A phenylalanine on one of the target's helices offers an aromatic surface to the binder, alongside a methionine, a histidine and a neighbouring β-strand. The target is a BolA family transcriptional regulator from Pseudomonadota, and the binder is a 93-residue minibinder. All structures and outcomes here come from computation, so they forecast binding and do not measure it.

Target sequence: MNIAQFLKDKFPDAEISADGADCSTRLLIVSSHFEGLPTLARHRLVMSSLKEQFQSGEVHALSLETKTPSEIS

Starting binder: SEERELIEEGLKSAADYFNAFENGEPSEEFFYVPQPVEDDPNRWQGIYVAPGAKPSELSKEIVESLKFLRDKAKKMGIDEEAIEILEKIIELN

In the starting model, the binder's second strand and the following loop pair with the target, G46, Y48 and A50 forming backbone hydrogen bonds to target L64, L62 and H60. Binder Y48 and F30 lie against target M47 and F54, while the binder's first helix meets target T39, L40 and R44. Each mutant is built on the incumbent, the best design so far, and compared with it. Replacements always refer to the binder.

The first mutant, E91S, alters a third-helix glutamate with no lasting target contact. Predicted binding is essentially unchanged, and the starting design stays. The serine makes no contact either.

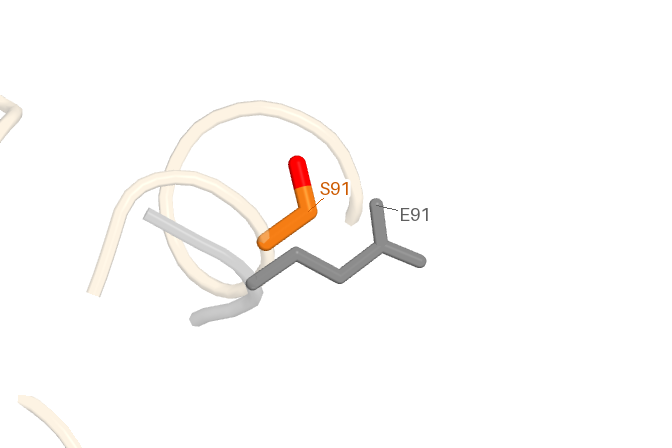
E91S, with the old side chain gray and the new one orange; target residues, blue in these views, are too distant to appear. Here and below, any dashes link polar atoms that lie close in one sampled model; the description keeps to bonds found in a majority of the models.

E2Q replaces a first-helix glutamate that hydrogen-bonds to target T39, including its backbone. The mutant is expected to bind about as well as the incumbent. Glutamine keeps one bond and rests against T39, although contacts with target E65 and K67 lapse elsewhere. The charge appears dispensable.

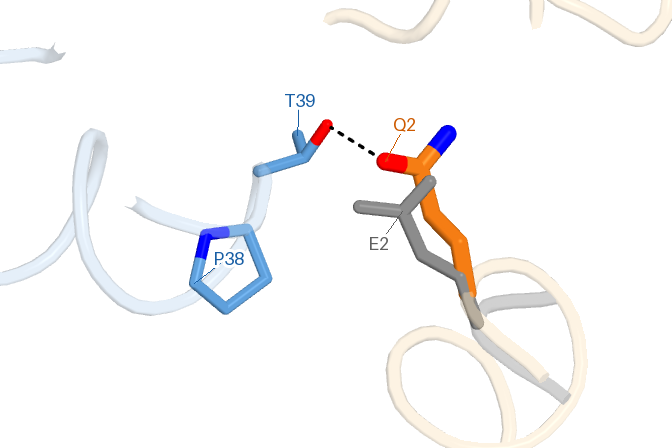
E2Q beside target P38 and T39.

Y48R removes a tyrosine that lies against target H43, M47 and F54 and pairs through its backbone with L62. The result is expected to be a weaker binder. Arginine retains only the F54 contact, and the backbone bond is lost. A flexible, charged chain is probably a poor substitute for a ring on this largely nonpolar surface.

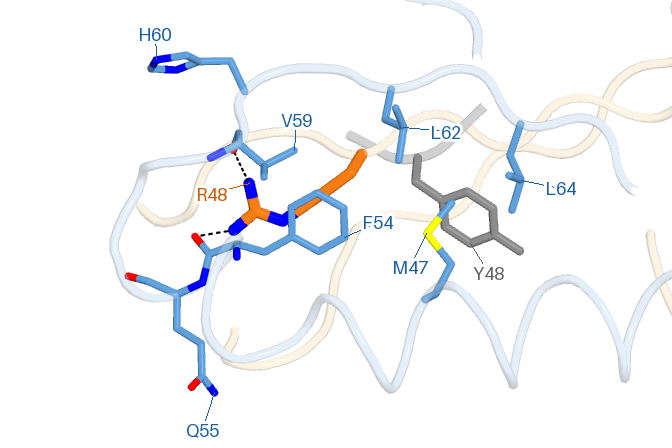
Y48R among target M47, F54, L62 and L64.

I62T changes a second-helix isoleucine that has no steady contact with the target. This mutant is expected to be a stronger binder and becomes the incumbent. Threonine makes no contact either, but binder Y48 gains a hydrogen bond to target H43, while the binder's E9 and Q45 lose their links to target R44 and S63. The benefit may be indirect, through a shift in how the binder sits.

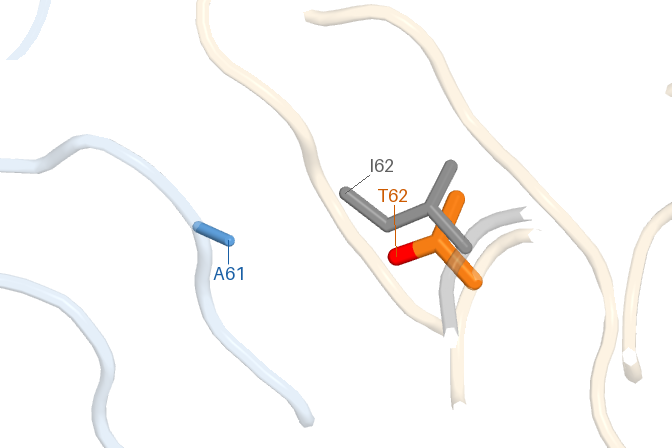
I62T near target A61.

E5V, Y32L, Q35Y and Y48V arrive together. Binder E5 and Q35 only graze target L40 and S63, respectively; Y32 rests on L40, and Y48 engages target H43, M47, L62 and L64. A far weaker binder is expected, and the model cannot place it reliably on the target. Losing two interface rings is a plausible cause, but no single replacement can be blamed.

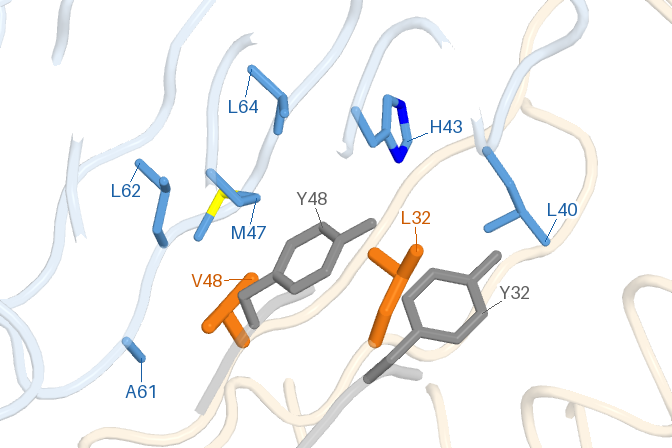
Y48V and Y32L, laid onto the earlier pose, near target L40, H43, M47 and L64.

P51I replaces a loop proline with no persistent target contact. The mutant is expected to bind more weakly. Isoleucine finds no partner, and new contacts elsewhere, with target F54 and Q55, do not explain the decline. Proline's rigidity may help shape the loop beside the paired strand.

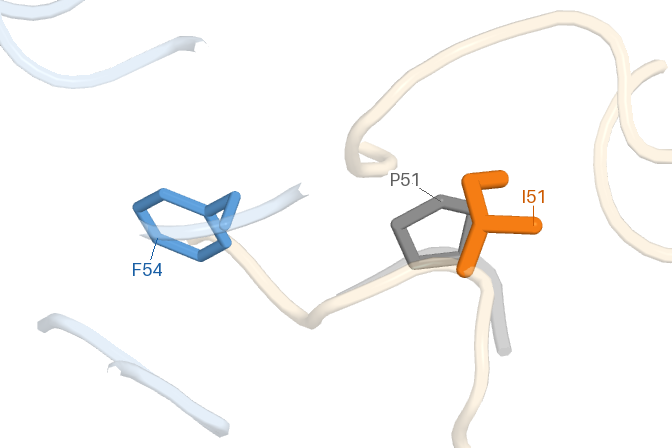
P51I near target F54.

E28R reverses the charge of a loop residue that has no regular partner on the target. Expected binding stays level. The arginine only brushes target K51, probably too lightly for repulsion to matter.

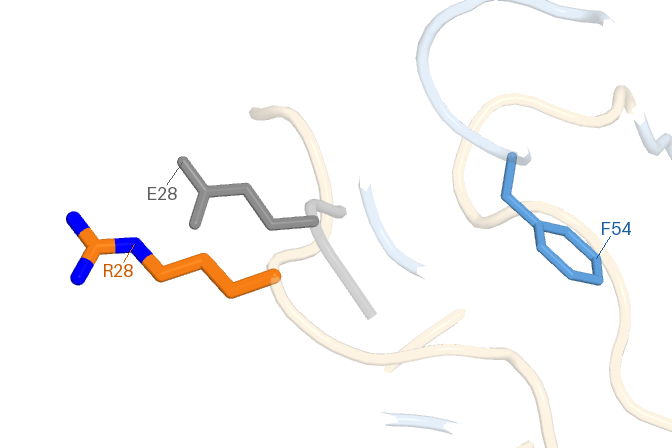
E28R near target F54.

L6Q puts a polar side chain in place of a leucine lying against target T39 and L40. The prediction is for a comparable binder. Glutamine keeps the L40 contact, and binder Y32 now reaches target H43, which may offset the lost T39 contact.

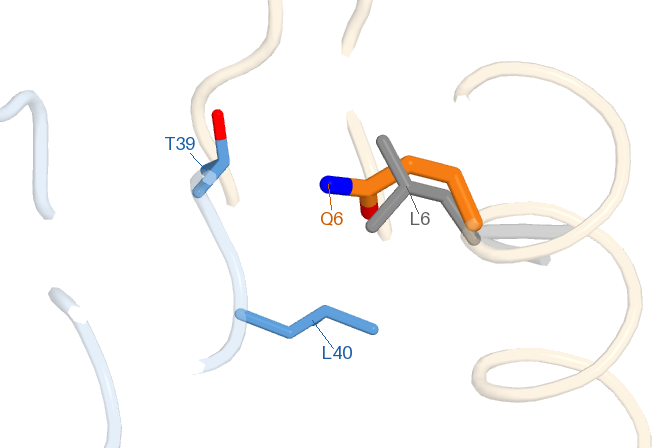
L6Q beside target T39 and L40.

In E29Y, the glutamate replaced is a loop residue without a stable target contact. This design is expected to be a weaker binder. The tyrosine gains no contact of its own, and links to target R44, S63 and F54 return elsewhere, so the contacts leave the decline unexplained.

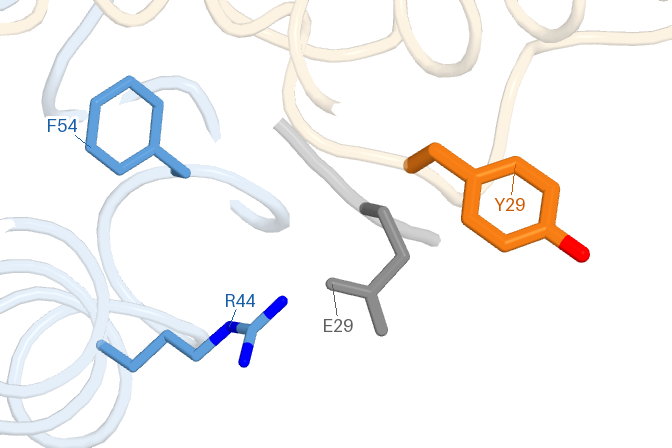
E29Y near target R44 and F54.

E5L replaces the first-helix glutamate that skims target L40. No real change in binding is predicted. Leucine does not settle against L40, so its hydrophobicity apparently goes unused.

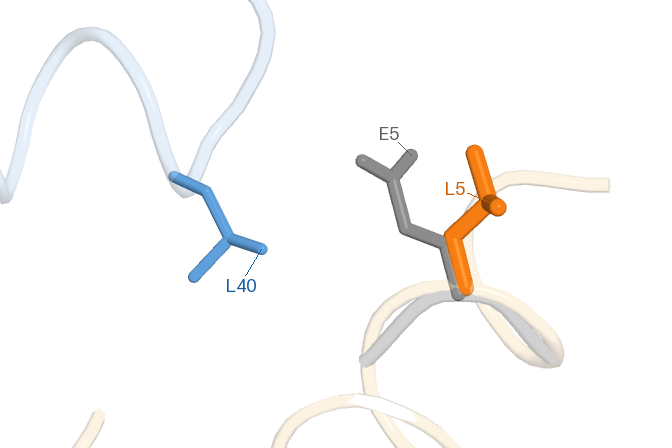
E5L near target L40.

A50V enlarges an alanine that touches target H60 and hydrogen-bonds to its backbone. The model expects a weaker binder. Valine keeps both interactions and adds a contact with target F54, so the loss is not one of contacts. Its branched side chain may crowd the end of the strand pairing.

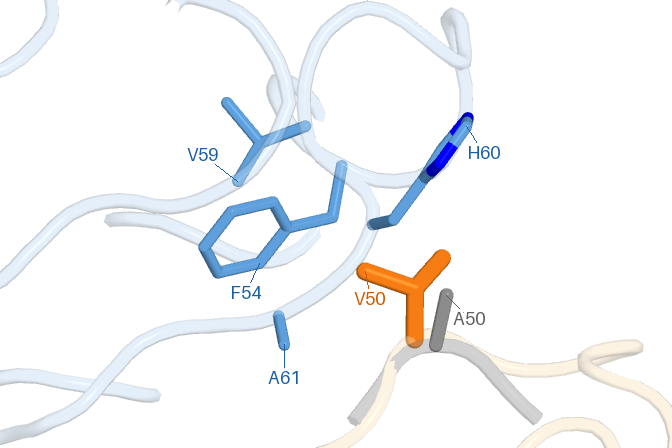
A50V among target F54, V59, H60 and A61.

E2D shortens the glutamate bonded to target T39. Binding is expected to be much the same. Aspartate keeps one hydrogen bond, as glutamine did, which suggests that one is enough.

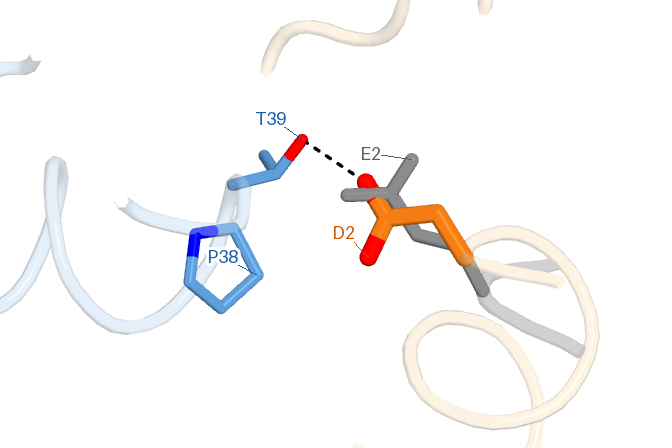
E2D beside target P38 and T39.

Y32T removes the first-strand ring that rests on target L40. A weaker binder is expected. Threonine makes no steady contact, probably because it is too short to cover the leucine.

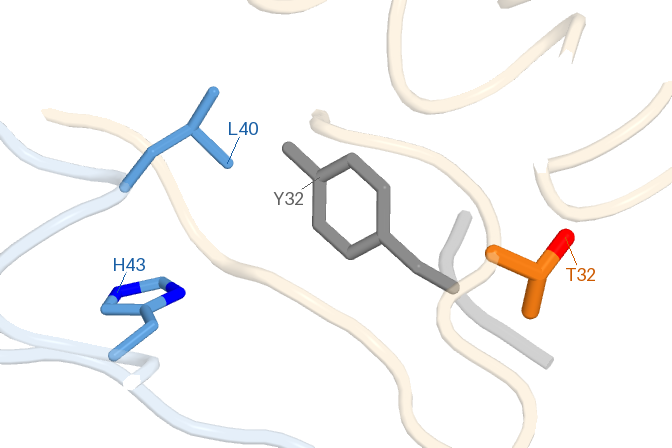
Y32T near target L40 and H43.

F30A trims a loop phenylalanine that, in the incumbent, lies against target M47 and F54. The mutant is expected to be a stronger binder and is carried forward. Alanine still touches F54, binder Y48 regains its contact with that ring, and the backbone of binder E28 bonds to target Q55. Removing bulk may let the loop and the tyrosine settle closer to the target helix.

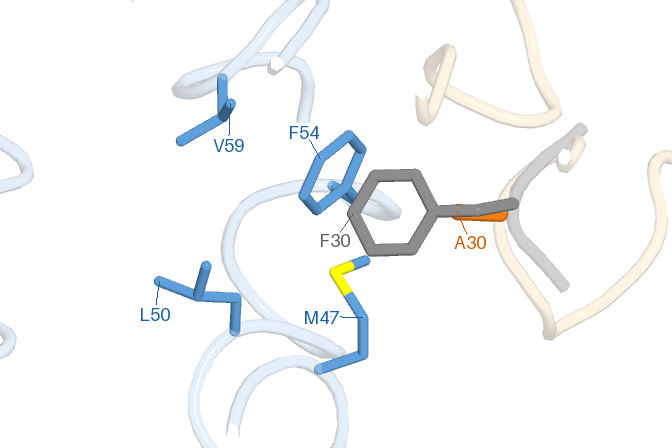
F30A among target M47, L50, F54 and V59.

E84K reverses a charge on the third helix, where the glutamate does not engage the target. The mutant is predicted to be neither stronger nor weaker. Lysine likewise stays clear of the interface.

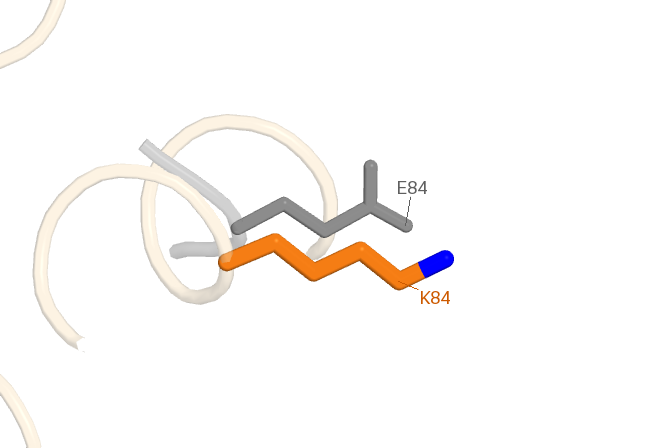
E84K, with no target residue close enough to draw.

L6M exchanges the leucine against target T39 and L40 for another hydrophobic residue. This is expected to give a weaker binder. Methionine touches the same two residues, and binder E9 regains its salt bridge to target R44, so the contacts offer no explanation. Since glutamine was tolerated, hydrophobicity alone does not seem to govern this position.

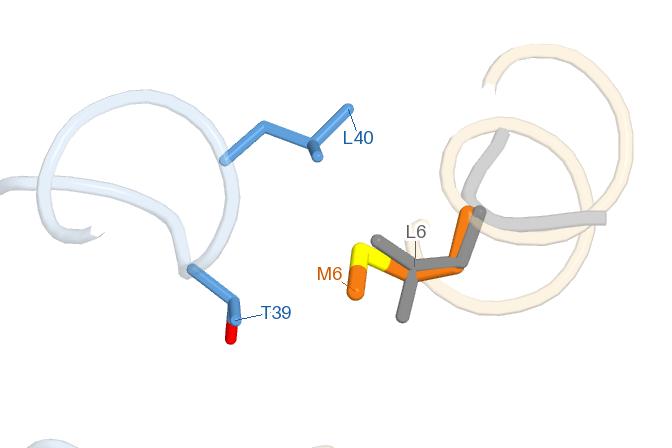
L6M beside target T39 and L40.

W44S replaces a second-strand tryptophan that makes only glancing contact with target T39. Predicted binding holds steady, and the incumbent remains. Serine touches T39 and forms several hydrogen bonds with target T66, including one between backbones. These may merely substitute for bonds to water, or balance the loss of the large ring.

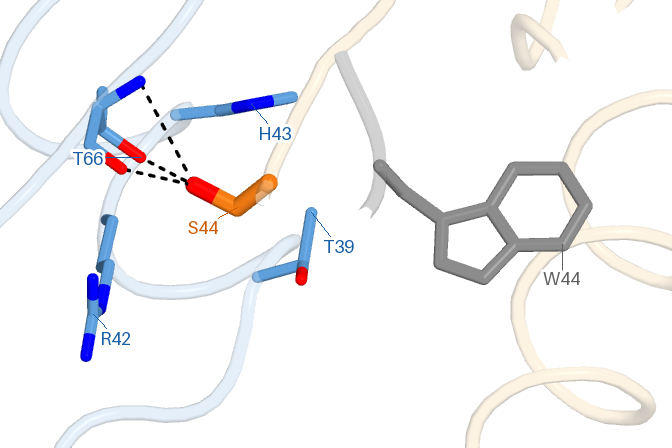
W44S among target T39, R42, H43 and T66.

E28K alters a glutamate that now forms a salt bridge with target K51 and a backbone bond to target Q55. The mutant is expected to bind about equally well. Lysine loses the bridge but keeps the backbone bond. Taken with E28R, this suggests that charge matters little here.

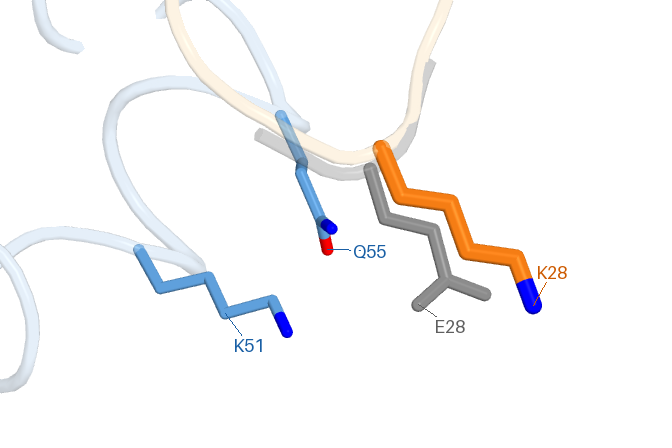
E28K beside target K51 and Q55.

S27A, W44Y, Q45K and K54P arrive together. Binder S27 and K54 are loop residues without steady target contacts, W44 grazes target T39, and Q45 lies against target E65. The combination is expected to be a stronger binder and becomes the incumbent. Each position keeps much the same contacts, while binder E9 bridges to target R44 and binder Q35 bonds to target S63. Lysine may complement the negative charge of E65, though no salt bridge appears, and proline may stiffen its loop; their separate contributions are unknown.

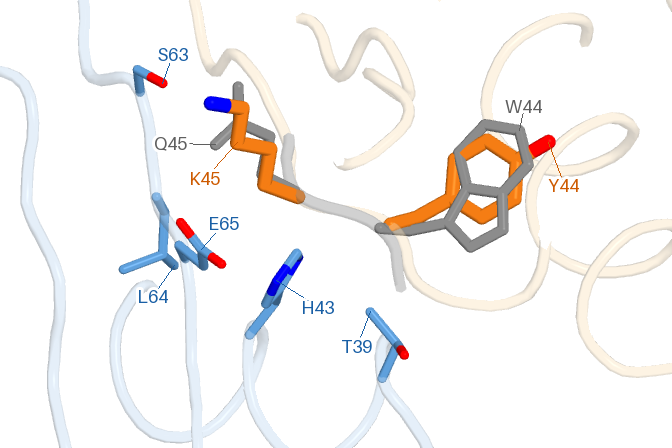
Q45K and W44Y near target T39, H43, S63, L64 and E65.

This design is the best overall, carrying S27A, F30A, W44Y, Q45K, K54P and I62T. It is expected to be a far stronger binder than the starting design, and its interface is modelled with confidence.

Final binder: SEERELIEEGLKSAADYFNAFENGEPAEEAFYVPQPVEDDPNRYKGIYVAPGAPPSELSKETVESLKFLRDKAKKMGIDEEAIEILEKIIELN

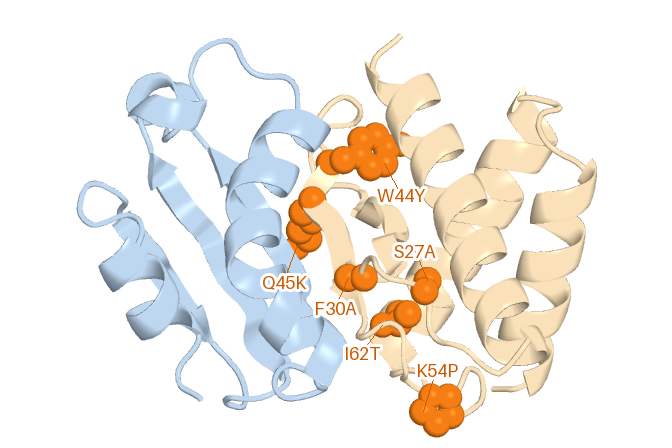
The final complex, with the target pale blue, the binder pale orange and the side chains that differ from the start as orange spheres.

For this target, the predictions favor a binder that pairs with the backbone of target H60, L62 and L64 through its own positions 50, 48 and 46. Tyrosine at binder position 48 carries the centre of the interface, covering target M47, F54 and L64 and hydrogen-bonding to H43, while a second tyrosine at 32 covers target L40. Around target F54, they favor compact binder residues: alanine at 30 and 50, and proline at 51. On the binder's first helix, position 2 accepts several hydrogen-bonding partners for target T39, and position 6 suits leucine or glutamine better than methionine. Threonine is preferred to isoleucine at binder position 62, and lysine at 45 is supported only as part of a group.

The predictions argue against replacing either tyrosine with the smaller or charged residues tried, adding bulk at binder position 30 or 50, or putting tyrosine at 29. They also give little reason to pursue peripheral salt bridges for their own sake: the bridge from binder E28 to target K51 is dispensable, and the one from binder E9 to target R44 appears in designs expected to be weaker as well as in the best.